Editing a helical minibinder against a FIST domain-containing protein

The starting design was a 75-residue minibinder that laid two helices against a FIST domain-containing protein from Pseudomonadota. All structures and binding outcomes here were computed, and none was measured.

Starting design: SRLERMFERLEKRMKRLLKRKEEHMKELSKKLKKSGLSPEEKREILKKLEKKFDEMEKQFEEFRKELDELEEEER

Target: MLHTTLISPHPETPTFLLTCTHTLQRTVIDPIHPAAVQDALGSQHLDLILLTAATELTLAAAEILHHRTGAPVLASNTLNETALPVARYLTDGEVVGLGPLAQTIYIPEGDIMCYALGSEGLLFTGPLFAGGATKHKANRTAIAKLGILPPDTTTHGGSTQGLPLGPLLEK

Co-folded model of the target and the binder:
Amino acid sequence: MLHTTLISPHPETPTFLLTCTHTLQRTVIDPIHPAAVQDALGSQHLDLILLTAATELTLAAAEILHHRTGAPVLASNTLNETALPVARYLTDGEVVGLGPLAQTIYIPEGDIMCYALGSEGLLFTGPLFAGGATKHKANRTAIAKLGILPPDTTTHGGSTQGLPLGPLLEK
Amino acid sequence: SRLERMFERLEKRMKRLLKRKEEHMKELSKKLKKSGLSPEEKREILKKLEKKFDEMEKQFEEFRKELDELEEEER
Repeated sequence: MLHTTLISPHPETPTFLLTCTHTLQRTVIDPIHPAAVQDALGSQHLDLILLTAATELTLAAAEILHHRTGAPVLASNTLNETALPVARYLTDGEVVGLGPLAQTIYIPEGDIMCYALGSEGLLFTGPLFAGGATKHKANRTAIAKLGILPPDTTTHGGSTQGLPLGPLLEK
Repeated sequence: SRLERMFERLEKRMKRLLKRKEEHMKELSKKLKKSGLSPEEKREILKKLEKKFDEMEKQFEEFRKELDELEEEER
């Protein structure tokens, strides 16, 4: 079971801290304030940093957080000219262990890597739905790839924190 | 050193941000001249965009402070 905590709100890349309640593995998705992540961790270990989007903000924050914590950074293999020491580049349809297993879902429109946790009913989408559902009705790749997930999947990302997936995919 | 490379990367990201701000503000100003919107509406739109960039600039100054702290810790 994953416990999900919103660390830093943001209209496009909110920061989430994930804790596996069985293994105590801790994963951060889309850091934007390294100090806020460290405050939430206290003395606890950070095991992984995941990026849904490689922005100037997430890349800078991930680099600082990696330096402070030693946590490896995982990101899409589509990153061009990154100065960040990415431990593993991810492709579409890969599996990443967060305790529970996450499956990667790459959305070329916007260069976004989503992370789906089927056993938890969770999906992390970063900026994919930023600005609300009406601004994203035309994304055919998201409909095709994410539409196979249960419509009651809890979706976390910009403008979509804790929302069911089904309505987000509708026109 | 590693910290020196981190400072260099941060400076490059800040420069890109400032260049993008300049280009976006210029493009938006041109569109607003043609828009038929009131002067007050134009001012509010430009103010929102400027505020968005100001927030990003503050964030990068916070990153700079974090790197300064790391440098002091590792001296």

On the binder's second helix, F63 sat in a hydrophobic patch formed by target I32, P34, L57, A60, A61 and I64. Nearby, binder Q59 hydrogen-bonded to the target loop at I32 and H33, while binder E66, E69 and E73 formed salt bridges with target R68. On the first helix, R9, R13 and R16 faced the target's acidic E63 and E56.

1. L70I scored above the starting design and became the running best. Leucine and isoleucine both rested against target H67 and R68 from the end of the second helix. Isoleucine branches closer to the backbone and may have fitted more snugly, but the unchanged contacts did not explain the gain.

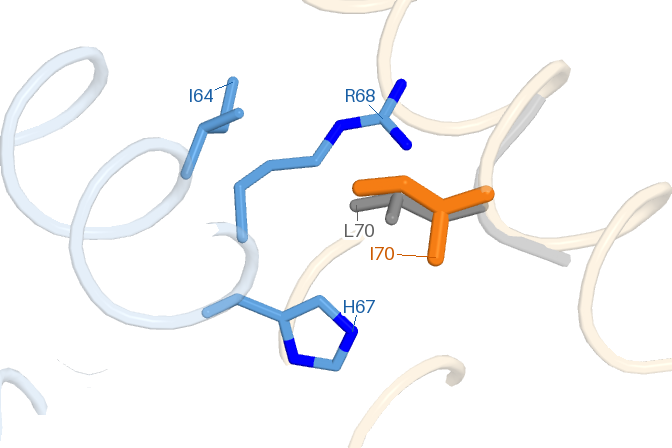
L70I beside target I64, H67 and R68, with the old side chain gray, the new one orange and target residues blue. Only one of the repeated predictions is pictured each time, with dashes for its possible hydrogen bonds; the discussion ignores those that don't recur across predictions.

2. R16A, Q59I, F63L and E66D together scored about level with the running best and were not kept. The binder lost salt bridges from position 16 to target E56 and from 66 to target R68. Isoleucine 59 traded hydrogen bonds to target I32 and H33 for nonpolar contact, and leucine 63 covered less of the hydrophobic patch. A new hydrogen bond from binder E62 to target H33 may have partly compensated.

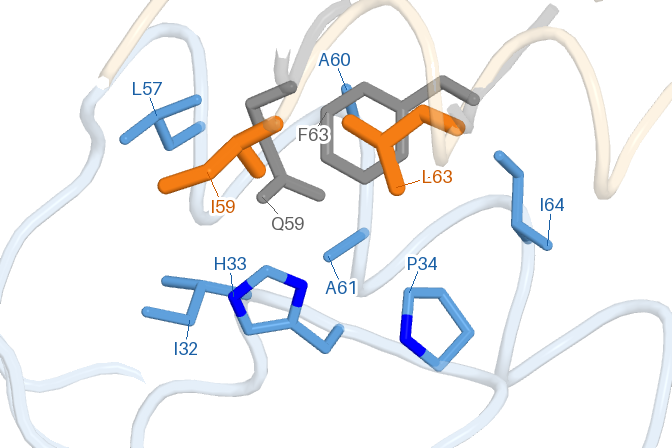
F63L and Q59I among target residues including I32, H33, P34 and L57.

3. With R13Y and F63L, the candidate was expected to be a much weaker binder. Binder R13 had formed salt bridges with target E56 and E81, which uncharged tyrosine could not replace. The binder shifted, leaving leucine 63 touching only target P34 and A61. Since F63L had also appeared in the previous, level candidate, losing the arginine was the likelier cause.

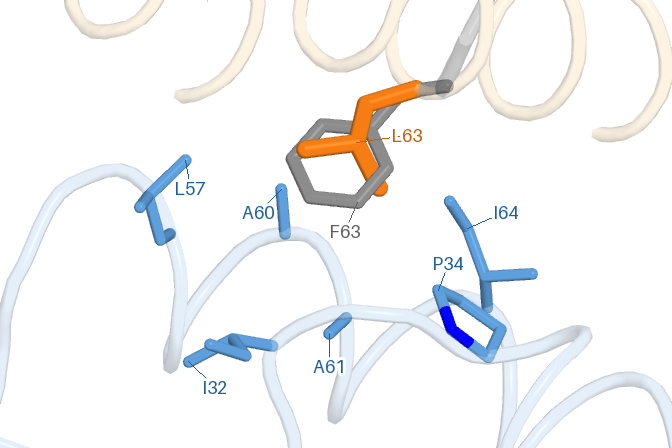
F63L with target I32, P34, L57, A60, A61 and I64.

4. R9T, L10H, M14A and R16A, all on the first helix, were predicted to be harmless as a group, and the running best stood. Binder positions 10 and 14 had little or no contact, but 9 and 16 gave up salt bridges to target E63 and E56. Binder R13 switched from target E56 to E63, perhaps covering for the missing R9.

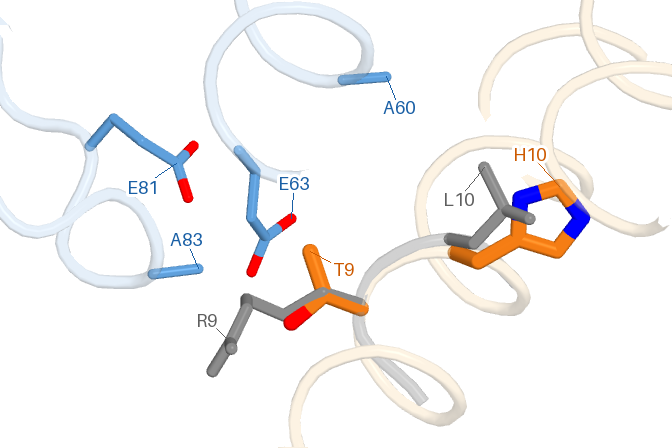
R9T and L10H near target A60, E63, E81 and A83.

5. E66F scored below the running best. The glutamate had hydrogen-bonded to the backbone of target A35 and paired with target R68. Phenylalanine lay against target P34, A35 and I64 but could make neither polar interaction, and binder E69 also lost its bridge to R68. Added hydrophobic contact apparently did not repay those losses.

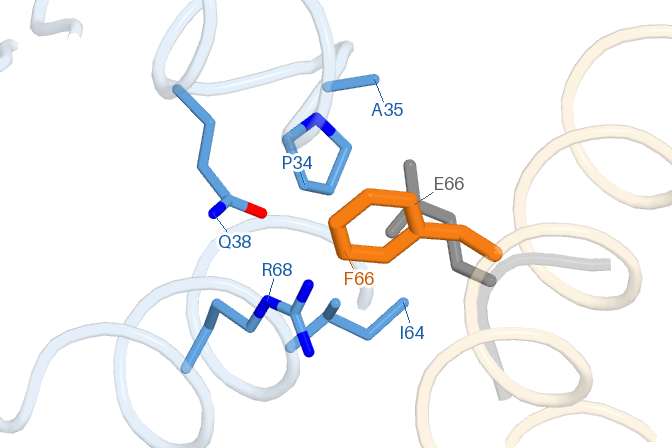
E66F beside target P34, A35, Q38, I64 and R68.

6. F63V was predicted to be harmful. Where the ring had spanned the hydrophobic patch, valine reached only target A60, and binder Q59 lost its hydrogen bonds to target I32 and H33. As a lone edit, this suggested that position 63 needed reach as well as hydrophobicity.

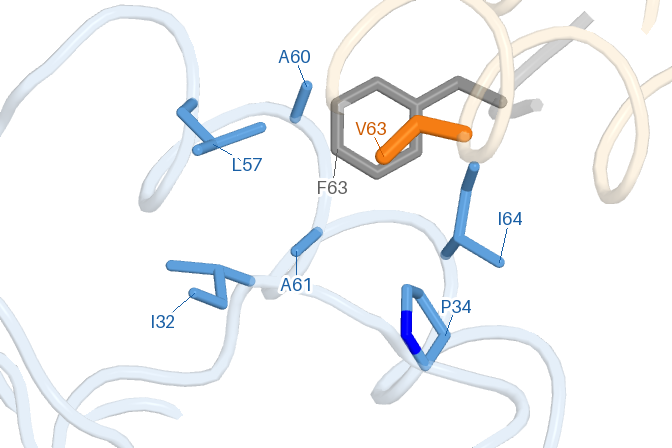
F63V with target I32, P34, L57, A60, A61 and I64.

7. The pair R13T and F60N scored far below the running best. Binder R13 had paired with target E56 and E81, and binder F60 had leaned on target E56 and A60. The candidate could not be placed reliably, so its contacts were unknown. Stripping a charge from one helix and a hydrophobic ring from the other plausibly undermined both, though the effects could not be separated.

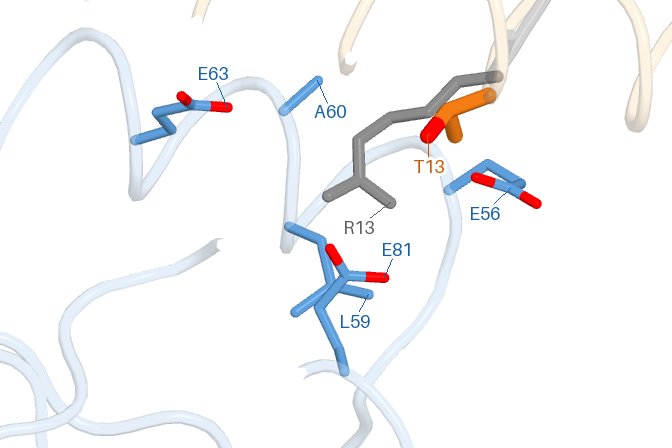
R13T laid onto the earlier design's pose, near target E56, L59, A60, E63 and E81.

8. M56D with F63L was expected to give a stronger binder, and both edits were carried forward. Methionine 56 on the second helix had made no lasting contact, whereas aspartate hydrogen-bonded to target H10. Leucine 63 let go of target I32 and L57 but kept P34, A60, A61 and I64, and binder F60 picked up target L57. The new hydrogen bond was a plausible source of the gain, although neither edit was tried alone.

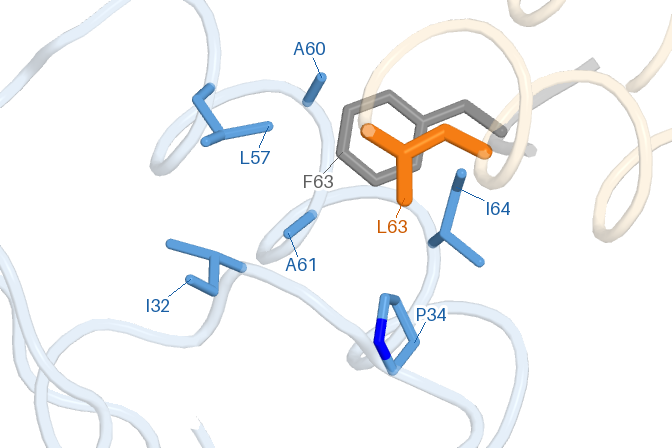
F63L amid target I32, P34, L57, A60, A61 and I64.

9. R16A, S29A, K42Q and K52R made no appreciable difference to the prediction and were left behind. Binder positions 29 and 42 lay outside the interface. Arginine 52 kept the lysine's contact with target P11 but not its salt bridge to target E12, and alanine 16 dropped the bridge to target E56. Both bridges seemed dispensable, as charge pairs exposed to water often are.

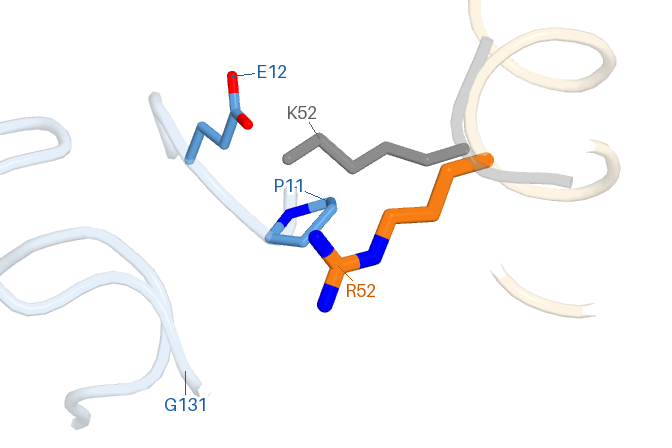
K52R near target P11, E12 and G131.

10. E8K, M14K, R16A and F60M were together predicted to be helpful, and this candidate became the running best. Flexible methionine 60 stayed against target L57 and A60 while leaving the charged E56, which binder L17 now touched. Alanine 16 gave up its bridge to E56, and binder R13 moved its own from E56 to target E63. Neither lysine engaged the target, though extra positive charge may have suited this acidic surface. No single edit could take the credit.

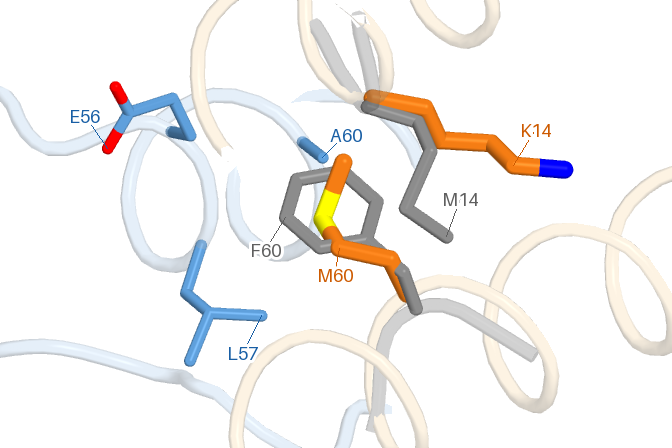
F60M and M14K, shown with target E56, L57 and A60.

11. P39E and K47E scored on a par with the running best and were not adopted. Both sat early in the binder's second helix and were out of contact with the target before and after, which fitted the result.

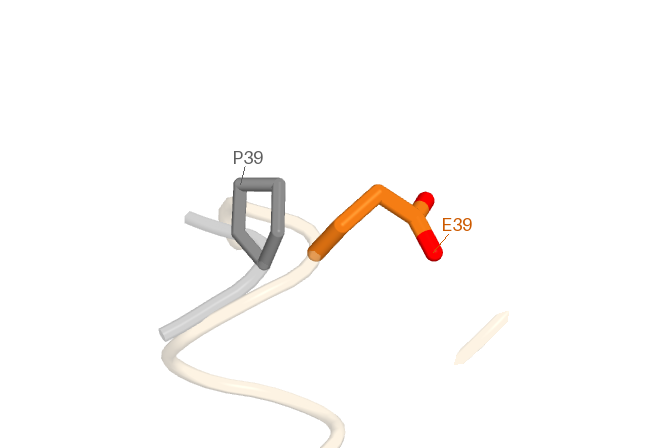
P39E, with no target residue close enough to be drawn.

12. R2K was predicted to be harmless but brought no gain, so the arginine stayed. At the start of the binder's first helix, either side chain only grazed target H67, and the positive charge was preserved.

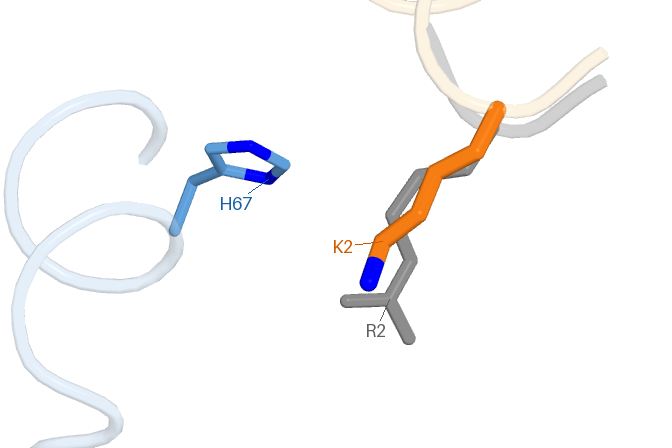
R2K near target H67.

13. With E72R, the candidate was expected to bind about as well as the running best, which remained in place. Although binder position 72 neighboured residues that met target R68, neither glutamate nor arginine there engaged the target, probably explaining why a charge reversal was tolerated.

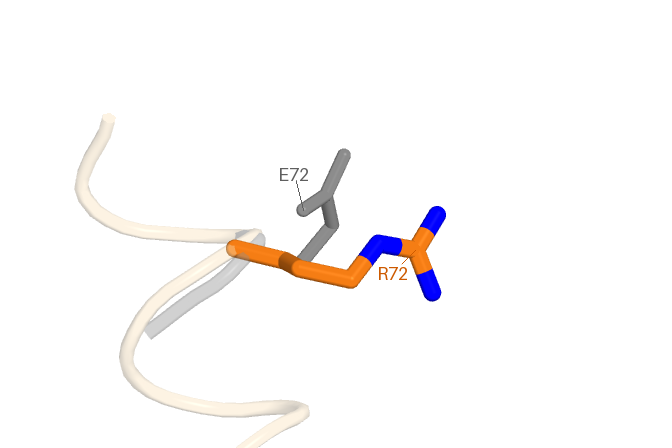
E72R, with no target residue near enough to appear.

14. L17R, M60L, L63F and E73D were predicted to be very harmful. Arginine 17 gained a salt bridge to target E56, while the shorter aspartate 73 lost one to target R68. Leucine 60 touched target E56 in place of A60, and phenylalanine 63 met the same residues as the leucine before it. The binder also moved, pulling its M6 off target I64 and H67. Phenylalanine 63 had served in earlier designs, so the other edits, or the combination, seemed more likely responsible.

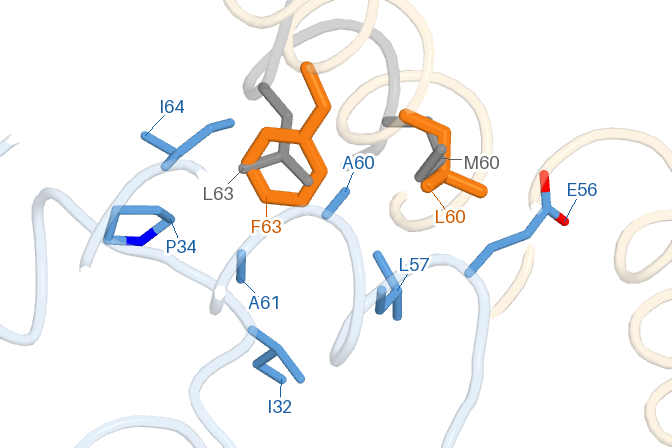
L63F and M60L among target residues including P34, E56, L57, A60 and I64.

15. The candidate carrying Q59K, M60W, E66R and L67V scored far below the running best. No dependable arrangement on the target emerged, leaving only the old contacts as a guide. Binder Q59 and E66 had hydrogen-bonded to the target backbone at I32 and A35, binder M60 had covered target L57 and A60, and binder L67 had met target I64. Disrupted hydrogen bonds, a bulky tryptophan, a shorter valine or a positive charge near target R68 could each have contributed.

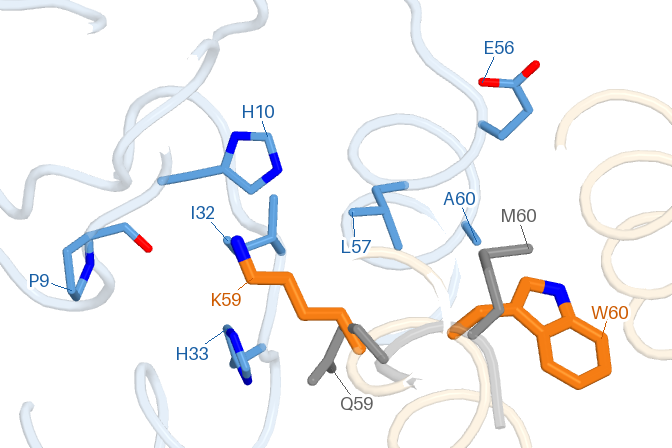
M60W and Q59K laid onto the earlier design's pose, near target residues including H10, I32, H33 and L57.

The overall best was candidate 10, carrying E8K, M14K, R16A, M56D, F60M, F63L and L70I. It scored far above the starting design, and its interface was predicted with confidence.

Final design: SRLERMFKRLEKRKKALLKRKEEHMKELSKKLKKSGLSPEEKREILKKLEKKFDEDEKQMEELRKELDEIEEEER

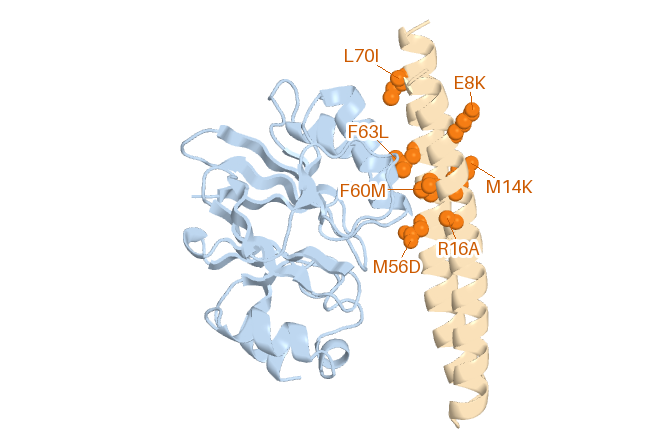
The whole final complex, with the target pale blue, the binder pale orange and side chains that differ from the start as orange spheres.

The predictions favored a hydrophobic strip along the binder's second helix: methionine 60 over target L57 and A60, leucine 63 among target P34, A60, A61 and I64, leucine 67 on target I64, and isoleucine 70 against target H67 and R68. Binder M6 joined it from the first helix. Position 63 accommodated leucine or phenylalanine, but valine appeared too short.

Around that strip, they favored polar side chains with specific partners: aspartate 56 for target H10, glutamine 59 for target I32 and H33, and glutamate 66 for the backbone of target A35. Charges were complementary, with binder R13 paired to target E63 and E81, and binder E69 and E73 to target R68. The salt bridges from binder positions 9, 16 and 52 looked expendable, and edits confined to positions outside the interface changed little.

The clearest things to avoid were valine at binder position 63 and phenylalanine in place of glutamate 66. On the less direct evidence of combined edits, the predictions also favored keeping arginine 13, and warned against changing methionine 60 together with the acidic residues near target R68.